The target is the polymerase beta nucleotidyltransferase domain-containing protein.

Target sequence: MSLPDKNRFGLTARDMQTLREIFDQYPEVKTVVVFGSRAKGTFAAGSDIDLAIMDRLKSEDVIRRIKSALDDSTLPYFVDLVGYHFLQDAAFKEHIDRVGVDLFCRGN

Starting binder sequence: PSVEERIRAALLEEDPRRSAAMLRRIYREHPEQLAGFFASFGMPGFTAEELGAFFENKGPEAGSRLADKLRRLYLRVLAQ

Predicted structure:
Amino acid sequence: MSLPDKNRFGLTARDMQTLREIFDQYPEVKTVVVFGSRAKGTFAAGSDIDLAIMDRLKSEDVIRRIKSALDDSTLPYFVDLVGYHFLQDAAFKEHIDRVGVDLFCRGN
Amino acid sequence: PSVEERIRAALLEEDPRRSAAMLRRIYREHPEQLAGFFASFGMPGFTAEELGAFFENKGPEAGSRLADKLRRLYLRVLAQ
Repeated sequence: MSLPDKNRFGLTARDMQTLREIFDQYPEVKTVVVFGSRAKGTFAAGSDIDLAIMDRLKSEDVIRRIKSALDDSTLPYFVDLVGYHFLQDAAFKEHIDRVGVDLFCRGN
Repeated sequence: PSVEERIRAALLEEDPRRSAAMLRRIYREHPEQLAGFFASFGMPGFTAEELGAFFENKGPEAGSRLADKLRRLYLRVLAQ
């Protein structure tokens, strides 16, 4: 019996494809990082996926739309998606800066 | 009823709390068959251990949120 391989974040290739397909629909989003337990490698089974959009966005509308698309997808995990430049808590920004690992970083 | 018939009945249950309770009972009796069912329509990496985290370890609201998501995905597959 074999299980699908999981990457450093504990996600399968199909999970990563789902994330990529959703984020690819939003060209203003170019850099997304994983933070929290999955970035640190300390996650438990079923842990949330903590993601930050690092781009400067005109509004939080795109964040809300991506959250909705993720909820409607086959991705089983809950996603905590934040916009880095909308965060007001300096300690939270520092955490993301320190532990954040690129999920996606694309040009144009 | 078969395990698959019980899963389908749980997924058609409109109340997410009741759906989650039905799925939790199935999980306790047949964890690998429940994981296998969801793998067959789009969640191949979602393991029995992860289902247990949602139904046993994260409190009742996490199970209800998961049940509601699974129900919505199942209904989408049925509509194909």

Every structure and binding outcome described here is computed rather than measured.

Within the binder, the K69L replacement is predicted to decrease affinity for the target sharply. K69, in helix 5, lies against target P76 and hydrogen-bonds to the target backbone at L70, D71, S73 and L75. An ammonium group suits such a cluster of carbonyl oxygens, whereas leucine has no donor to offer, which probably explains the loss. The variant cannot be placed reliably on the target, and the starting sequence remains the working design.

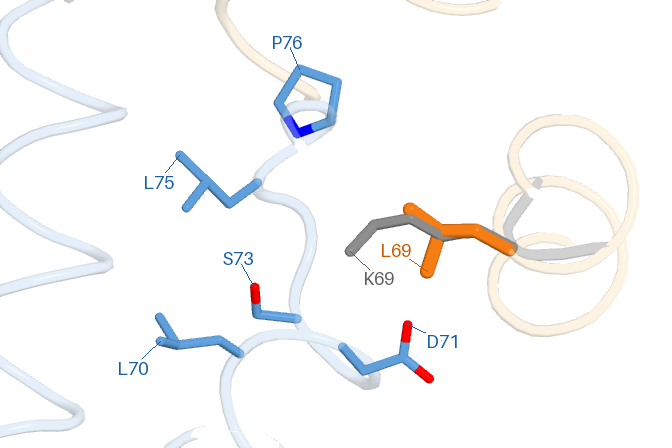
K69L overlaid on the working design's pose, with the old side chain gray, the new one orange, and target L70, D71, S73, L75 and P76 blue. Each close-up shows one of several predicted models, with close polar atoms joined by dashes; a bond that most other predictions lack is treated as absent in the text.

Once F46I is introduced, the binder is expected to hold the target more loosely. F46 reaches from a binder loop to target P76 and Y77. The variant's position is uncertain, but a smaller, branched isoleucine plausibly covers these rings less well than a flat aromatic face does. F46 stays.

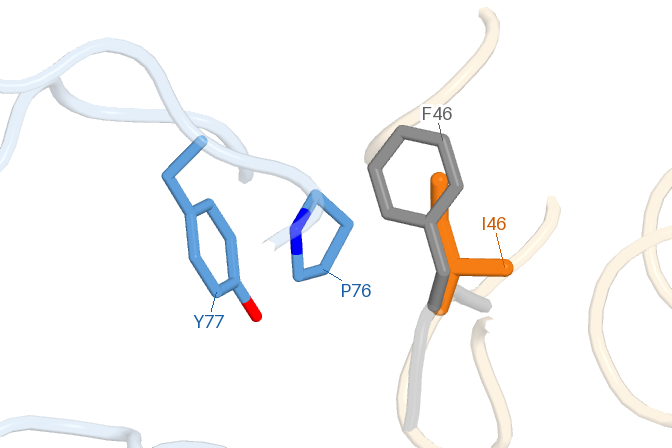
F46I beside target P76 and Y77.

For G42T, the predicted change in binding is a decrease. G42, in the same loop, only grazes target R14 and T74, and no dependable arrangement emerges for threonine. The added side chain may crowd the target, or the loop may need the backbone freedom of glycine. The replacement is dropped.

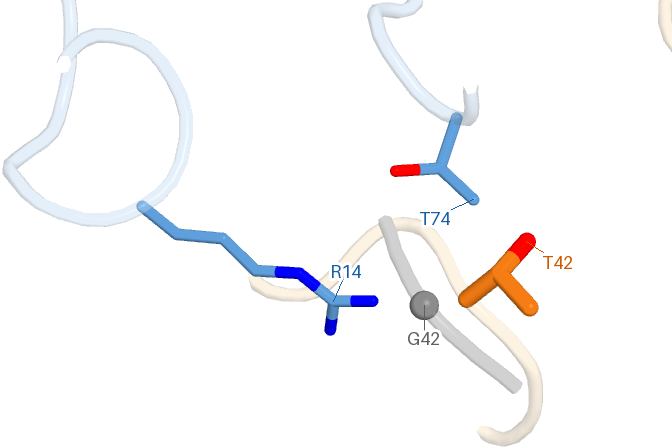
G42T near target R14 and T74.

The R72A change greatly lowers the binder's computed affinity. From helix 5, R72 forms salt bridges with the adjacent target acids D71 and D72. Alanine has neither the charge nor the reach to do so, a likely cause of the decline, although its own contacts cannot be assigned. The working design keeps R72.

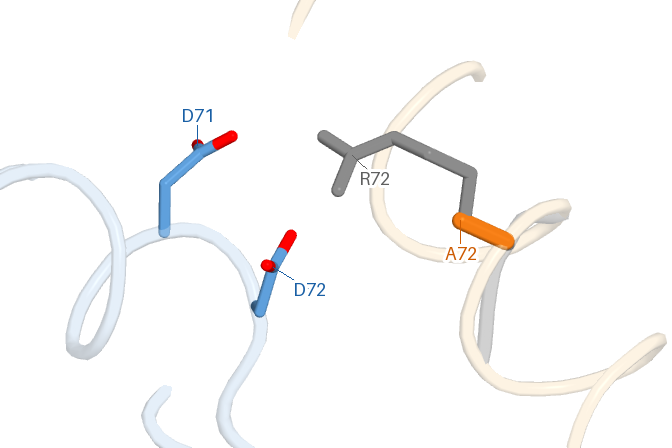
R72A overlaid on the working design's pose, with target D71 and D72.

With R76H in place, the binder is predicted to bind more weakly. R76, further along helix 5, donates a hydrogen bond to the backbone of target D72. Histidine can also be a donor, but may be too short to span the gap; the modelled complex is too uncertain to tell. This design is set aside.

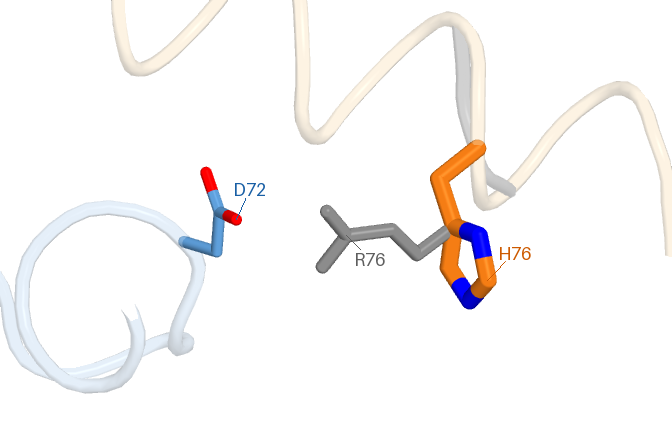
R76H superimposed on the working design's pose, with target D72.

The computed effect of R76I is a decrease in binding, again without a trustworthy placement. An isoleucine side chain cannot hydrogen-bond to the backbone of target D72 at all. Taken with the histidine result, this suggests that the position needs both length and a donor group, and arginine is retained.

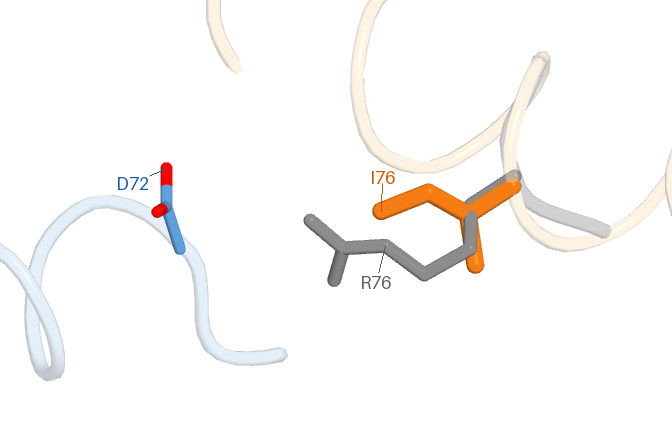
R76I superimposed on the working design's pose, with target D72.

In the binder's helix 4, A53F leaves predicted affinity about the same. Alanine only brushes target A45, while phenylalanine rests against target A44 and G46. Elsewhere, binder M43 loses contact with target P76, binder F46 with target Y77, and binder G45 gives up its backbone hydrogen bond to target K6. Gains and losses may cancel, and the working design is unchanged.

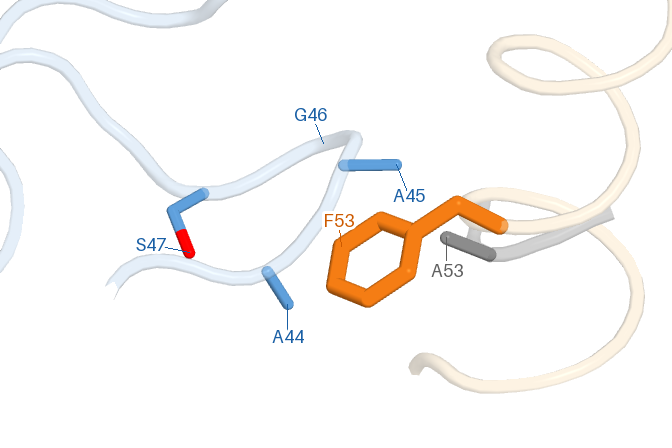
A53F alongside target A44, A45, G46 and S47.

Once the binder carries E49K, its modelled hold on the target loosens. E49, in helix 4, touches target A45, a contact that does not by itself explain the result, and the variant has no reliable bound structure. One possibility is that the reversed charge is unwelcome near target K6, which pairs with the neighbouring binder residue E50. E49 is kept.

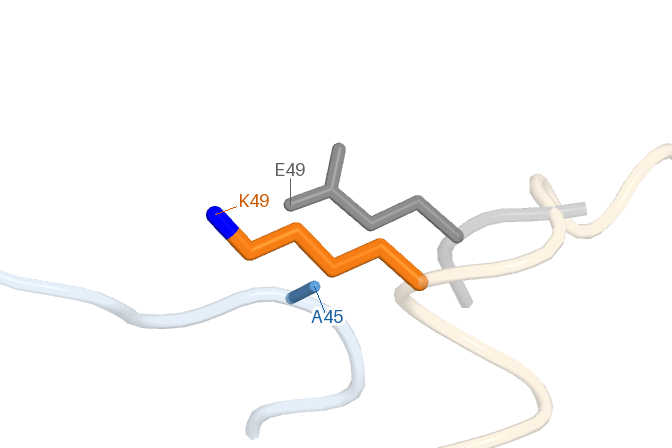
E49K next to target A45.

For K69F, the prediction is a large decrease in binding. Phenylalanine could in principle lie against target P76, but it cannot reproduce lysine's hydrogen bonds to the target backbone, and no convincing placement is found. Since aliphatic and aromatic replacements fare alike, the charged, hydrogen-bonding tip appears to be what matters. Lysine remains.

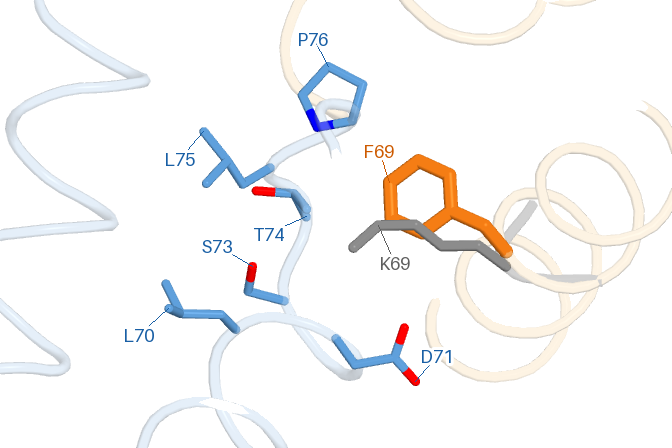
K69F overlaid on the working design's pose, with target L70, D71, S73, T74, L75 and P76.

The L66H change does not appreciably alter computed affinity. L66, in helix 5, scarcely reaches target P76 and F78, whereas histidine makes firm contact with F78. Binder F54 shifts from target F78 to Y77, binder P44 meets target P76, and binder K58 hydrogen-bonds to the backbone of target G46. Meanwhile, binder M43 and F46 lose target P76 and Y77, respectively. This looks like an even exchange, and it is not carried forward.

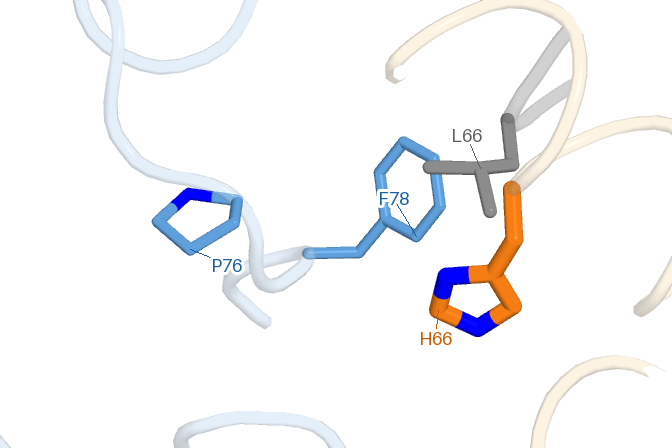
L66H with target P76 and F78.

With R65I, the binder is expected to bind far more loosely. R65, in helix 5, lies against target F78, and the variant cannot be positioned with confidence. An aromatic partner does not necessarily favor a more hydrophobic neighbour: arginine's long chain and flat, charged end may meet the ring in a way that isoleucine cannot. R65 stays.

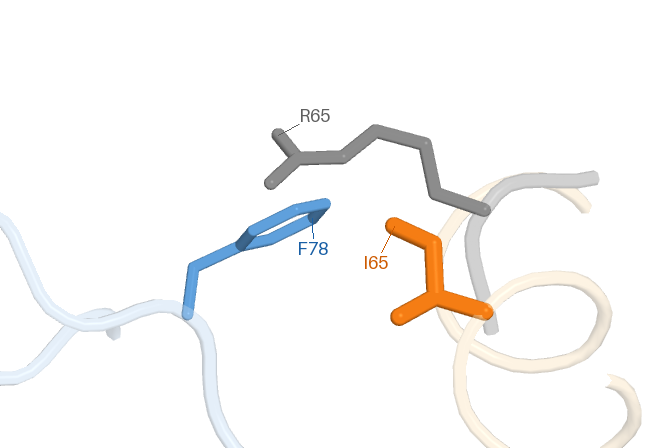
R65I beside target F78.

The predicted change for L66M is a large increase in binding. Methionine settles against target F78, which leucine only skimmed. Binder E50 gains a hydrogen bond to the backbone of target G46, and binder A53 closes on target A45. In exchange, binder M43, G45 and F46 lose their respective contacts with target P76, K6 and Y77. Histidine also reached F78 without benefit, so contact alone is an insufficient explanation; a flexible, nonpolar chain probably fits this space better. L66M becomes the working design.

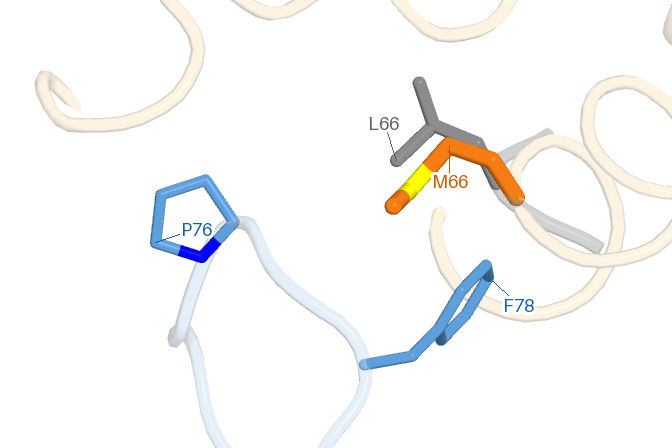
L66M with target P76 and F78.

Within this binder, M43L makes little difference to predicted affinity. Methionine and leucine at this loop position both rest against target T74. They are similar in size and nonpolar character and seem interchangeable here, so the working design keeps M43.

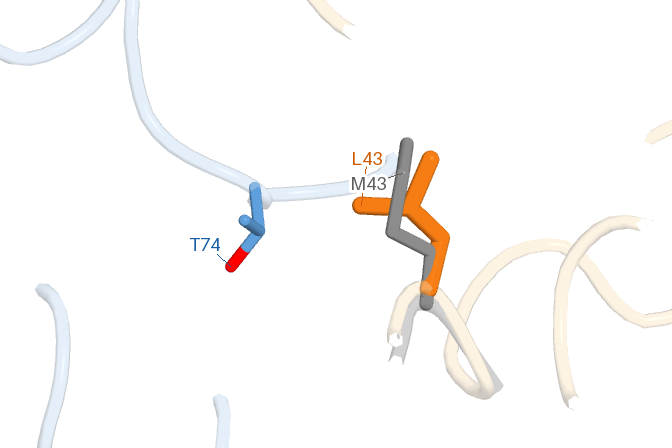
M43L next to target T74.

Once M43Y is introduced, the binder is modelled as binding more weakly. Tyrosine still touches target T74, so the contacts do not account for the decline. Its rigid ring and polar hydroxyl may be harder to accommodate than methionine or leucine. The replacement is not retained.

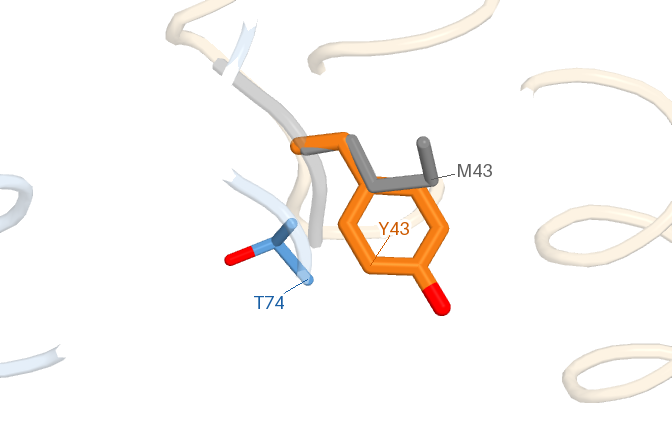
M43Y next to target T74.

For F54M, computed binding is essentially unchanged. F54, in helix 4, contacts target G46 and F78. Methionine keeps only the F78 contact, while binder K58 gains a salt bridge to target D48 that may offset the loss. Phenylalanine stays in the working design.

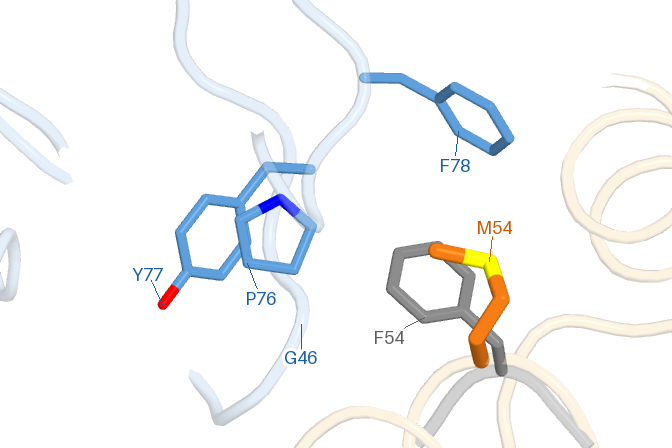
F54M among target G46, P76, Y77 and F78.

The K58R replacement increases the binder's predicted affinity. In the working design, this loop lysine hydrogen-bonds to the backbone of target G46. Arginine preserves that bond and adds a salt bridge to target D48. Its broad guanidinium group can serve a backbone carbonyl and a carboxylate together, the probable source of the gain. The working design is now K58R/L66M.

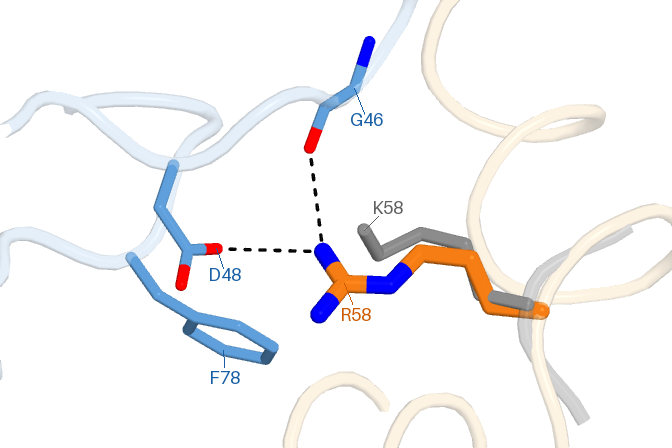
K58R with target G46, D48 and F78.

When M43L is made in this new background, the binder is expected to bind much as before. Leucine again takes over methionine's contact with target T74. A backbone hydrogen bond between binder G42 and target R14 disappears, apparently at little cost. M43 is kept.

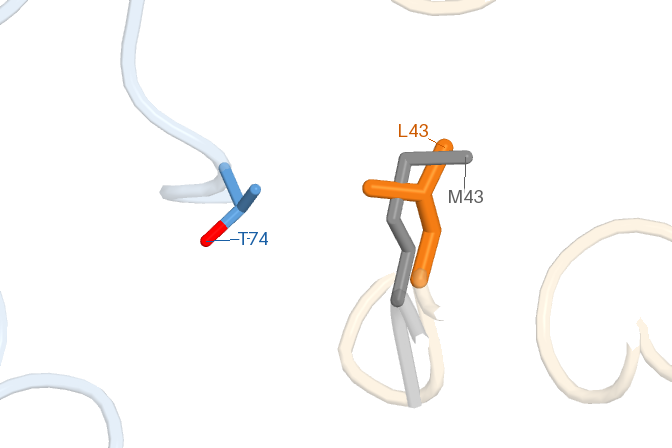
M43L in the K58R/L66M background, beside target T74.

The computed effect of E50I is an increase in binding. E50, in helix 4, forms a salt bridge with target K6, hydrogen-bonds to target Y77 and the backbone of target G46, and also lies against Y77. Isoleucine keeps only the nonpolar contact with Y77, so the contacts alone do not explain the improvement. Glutamate is costly to strip of water, and its polar bonds may not have repaid that cost. Target K6 also still has a partner in the resulting model, binder E49. The replacement is carried forward.

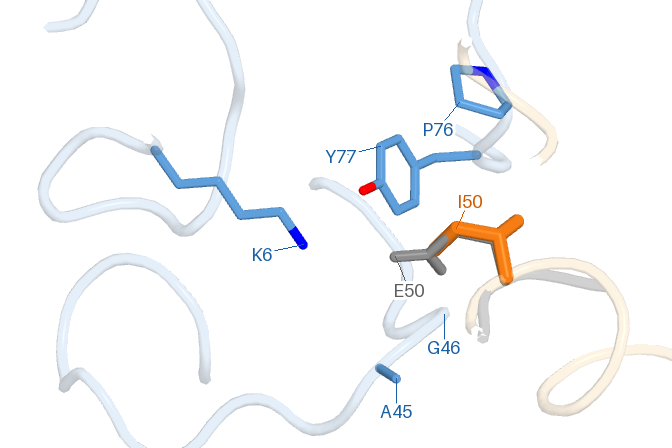
E50I among target K6, A45, G46, P76 and Y77.

The best design of the series is E50I/K58R/L66M, predicted to bind far better than the starting sequence and to form a confidently modelled interface.

Final binder sequence: PSVEERIRAALLEEDPRRSAAMLRRIYREHPEQLAGFFASFGMPGFTAEILGAFFENRGPEAGSRMADKLRRLYLRVLAQ

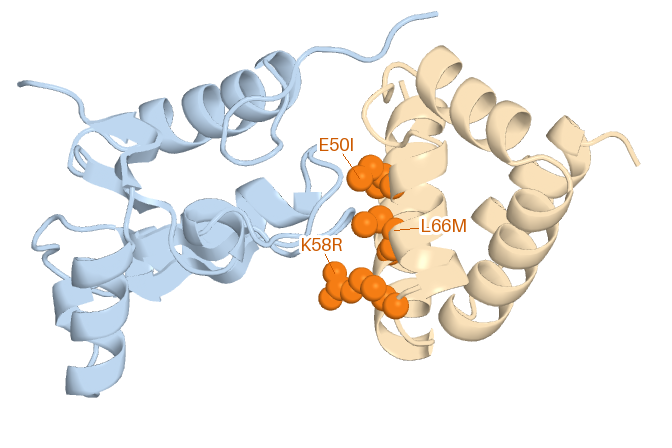
The whole final complex, with the target pale blue, the binder pale orange, and the side chains that differ from the start as orange spheres.

The predictions favor a binder that presents long, basic side chains from helix 5 to the target's stretch from L70 to L75. Binder K69 donates hydrogen bonds to the backbone there, R72 pairs with the target acids D71 and D72, and R76 reaches the backbone of target D72. Around target F78, they favor arginine at binder position 65 and a flexible, nonpolar methionine at 66, with either phenylalanine or methionine at 54. Isoleucine is preferred to glutamate at binder position 50, against target Y77, and arginine to lysine at 58, where it engages both target G46 and D48. In the binder loop, the preferences are glycine at 42, a medium-sized nonpolar residue at 43 against target T74, and phenylalanine at 46 against target P76.

The predictions disfavor shorter or uncharged replacements for the basic residues of the helix 5 interface, most strongly at 65, 69 and 72. They also count against the β-branched residues tried at binder positions 42 and 46, tyrosine at 43 and a reversed charge at 49, while extra bulk at 53 brings no expected gain.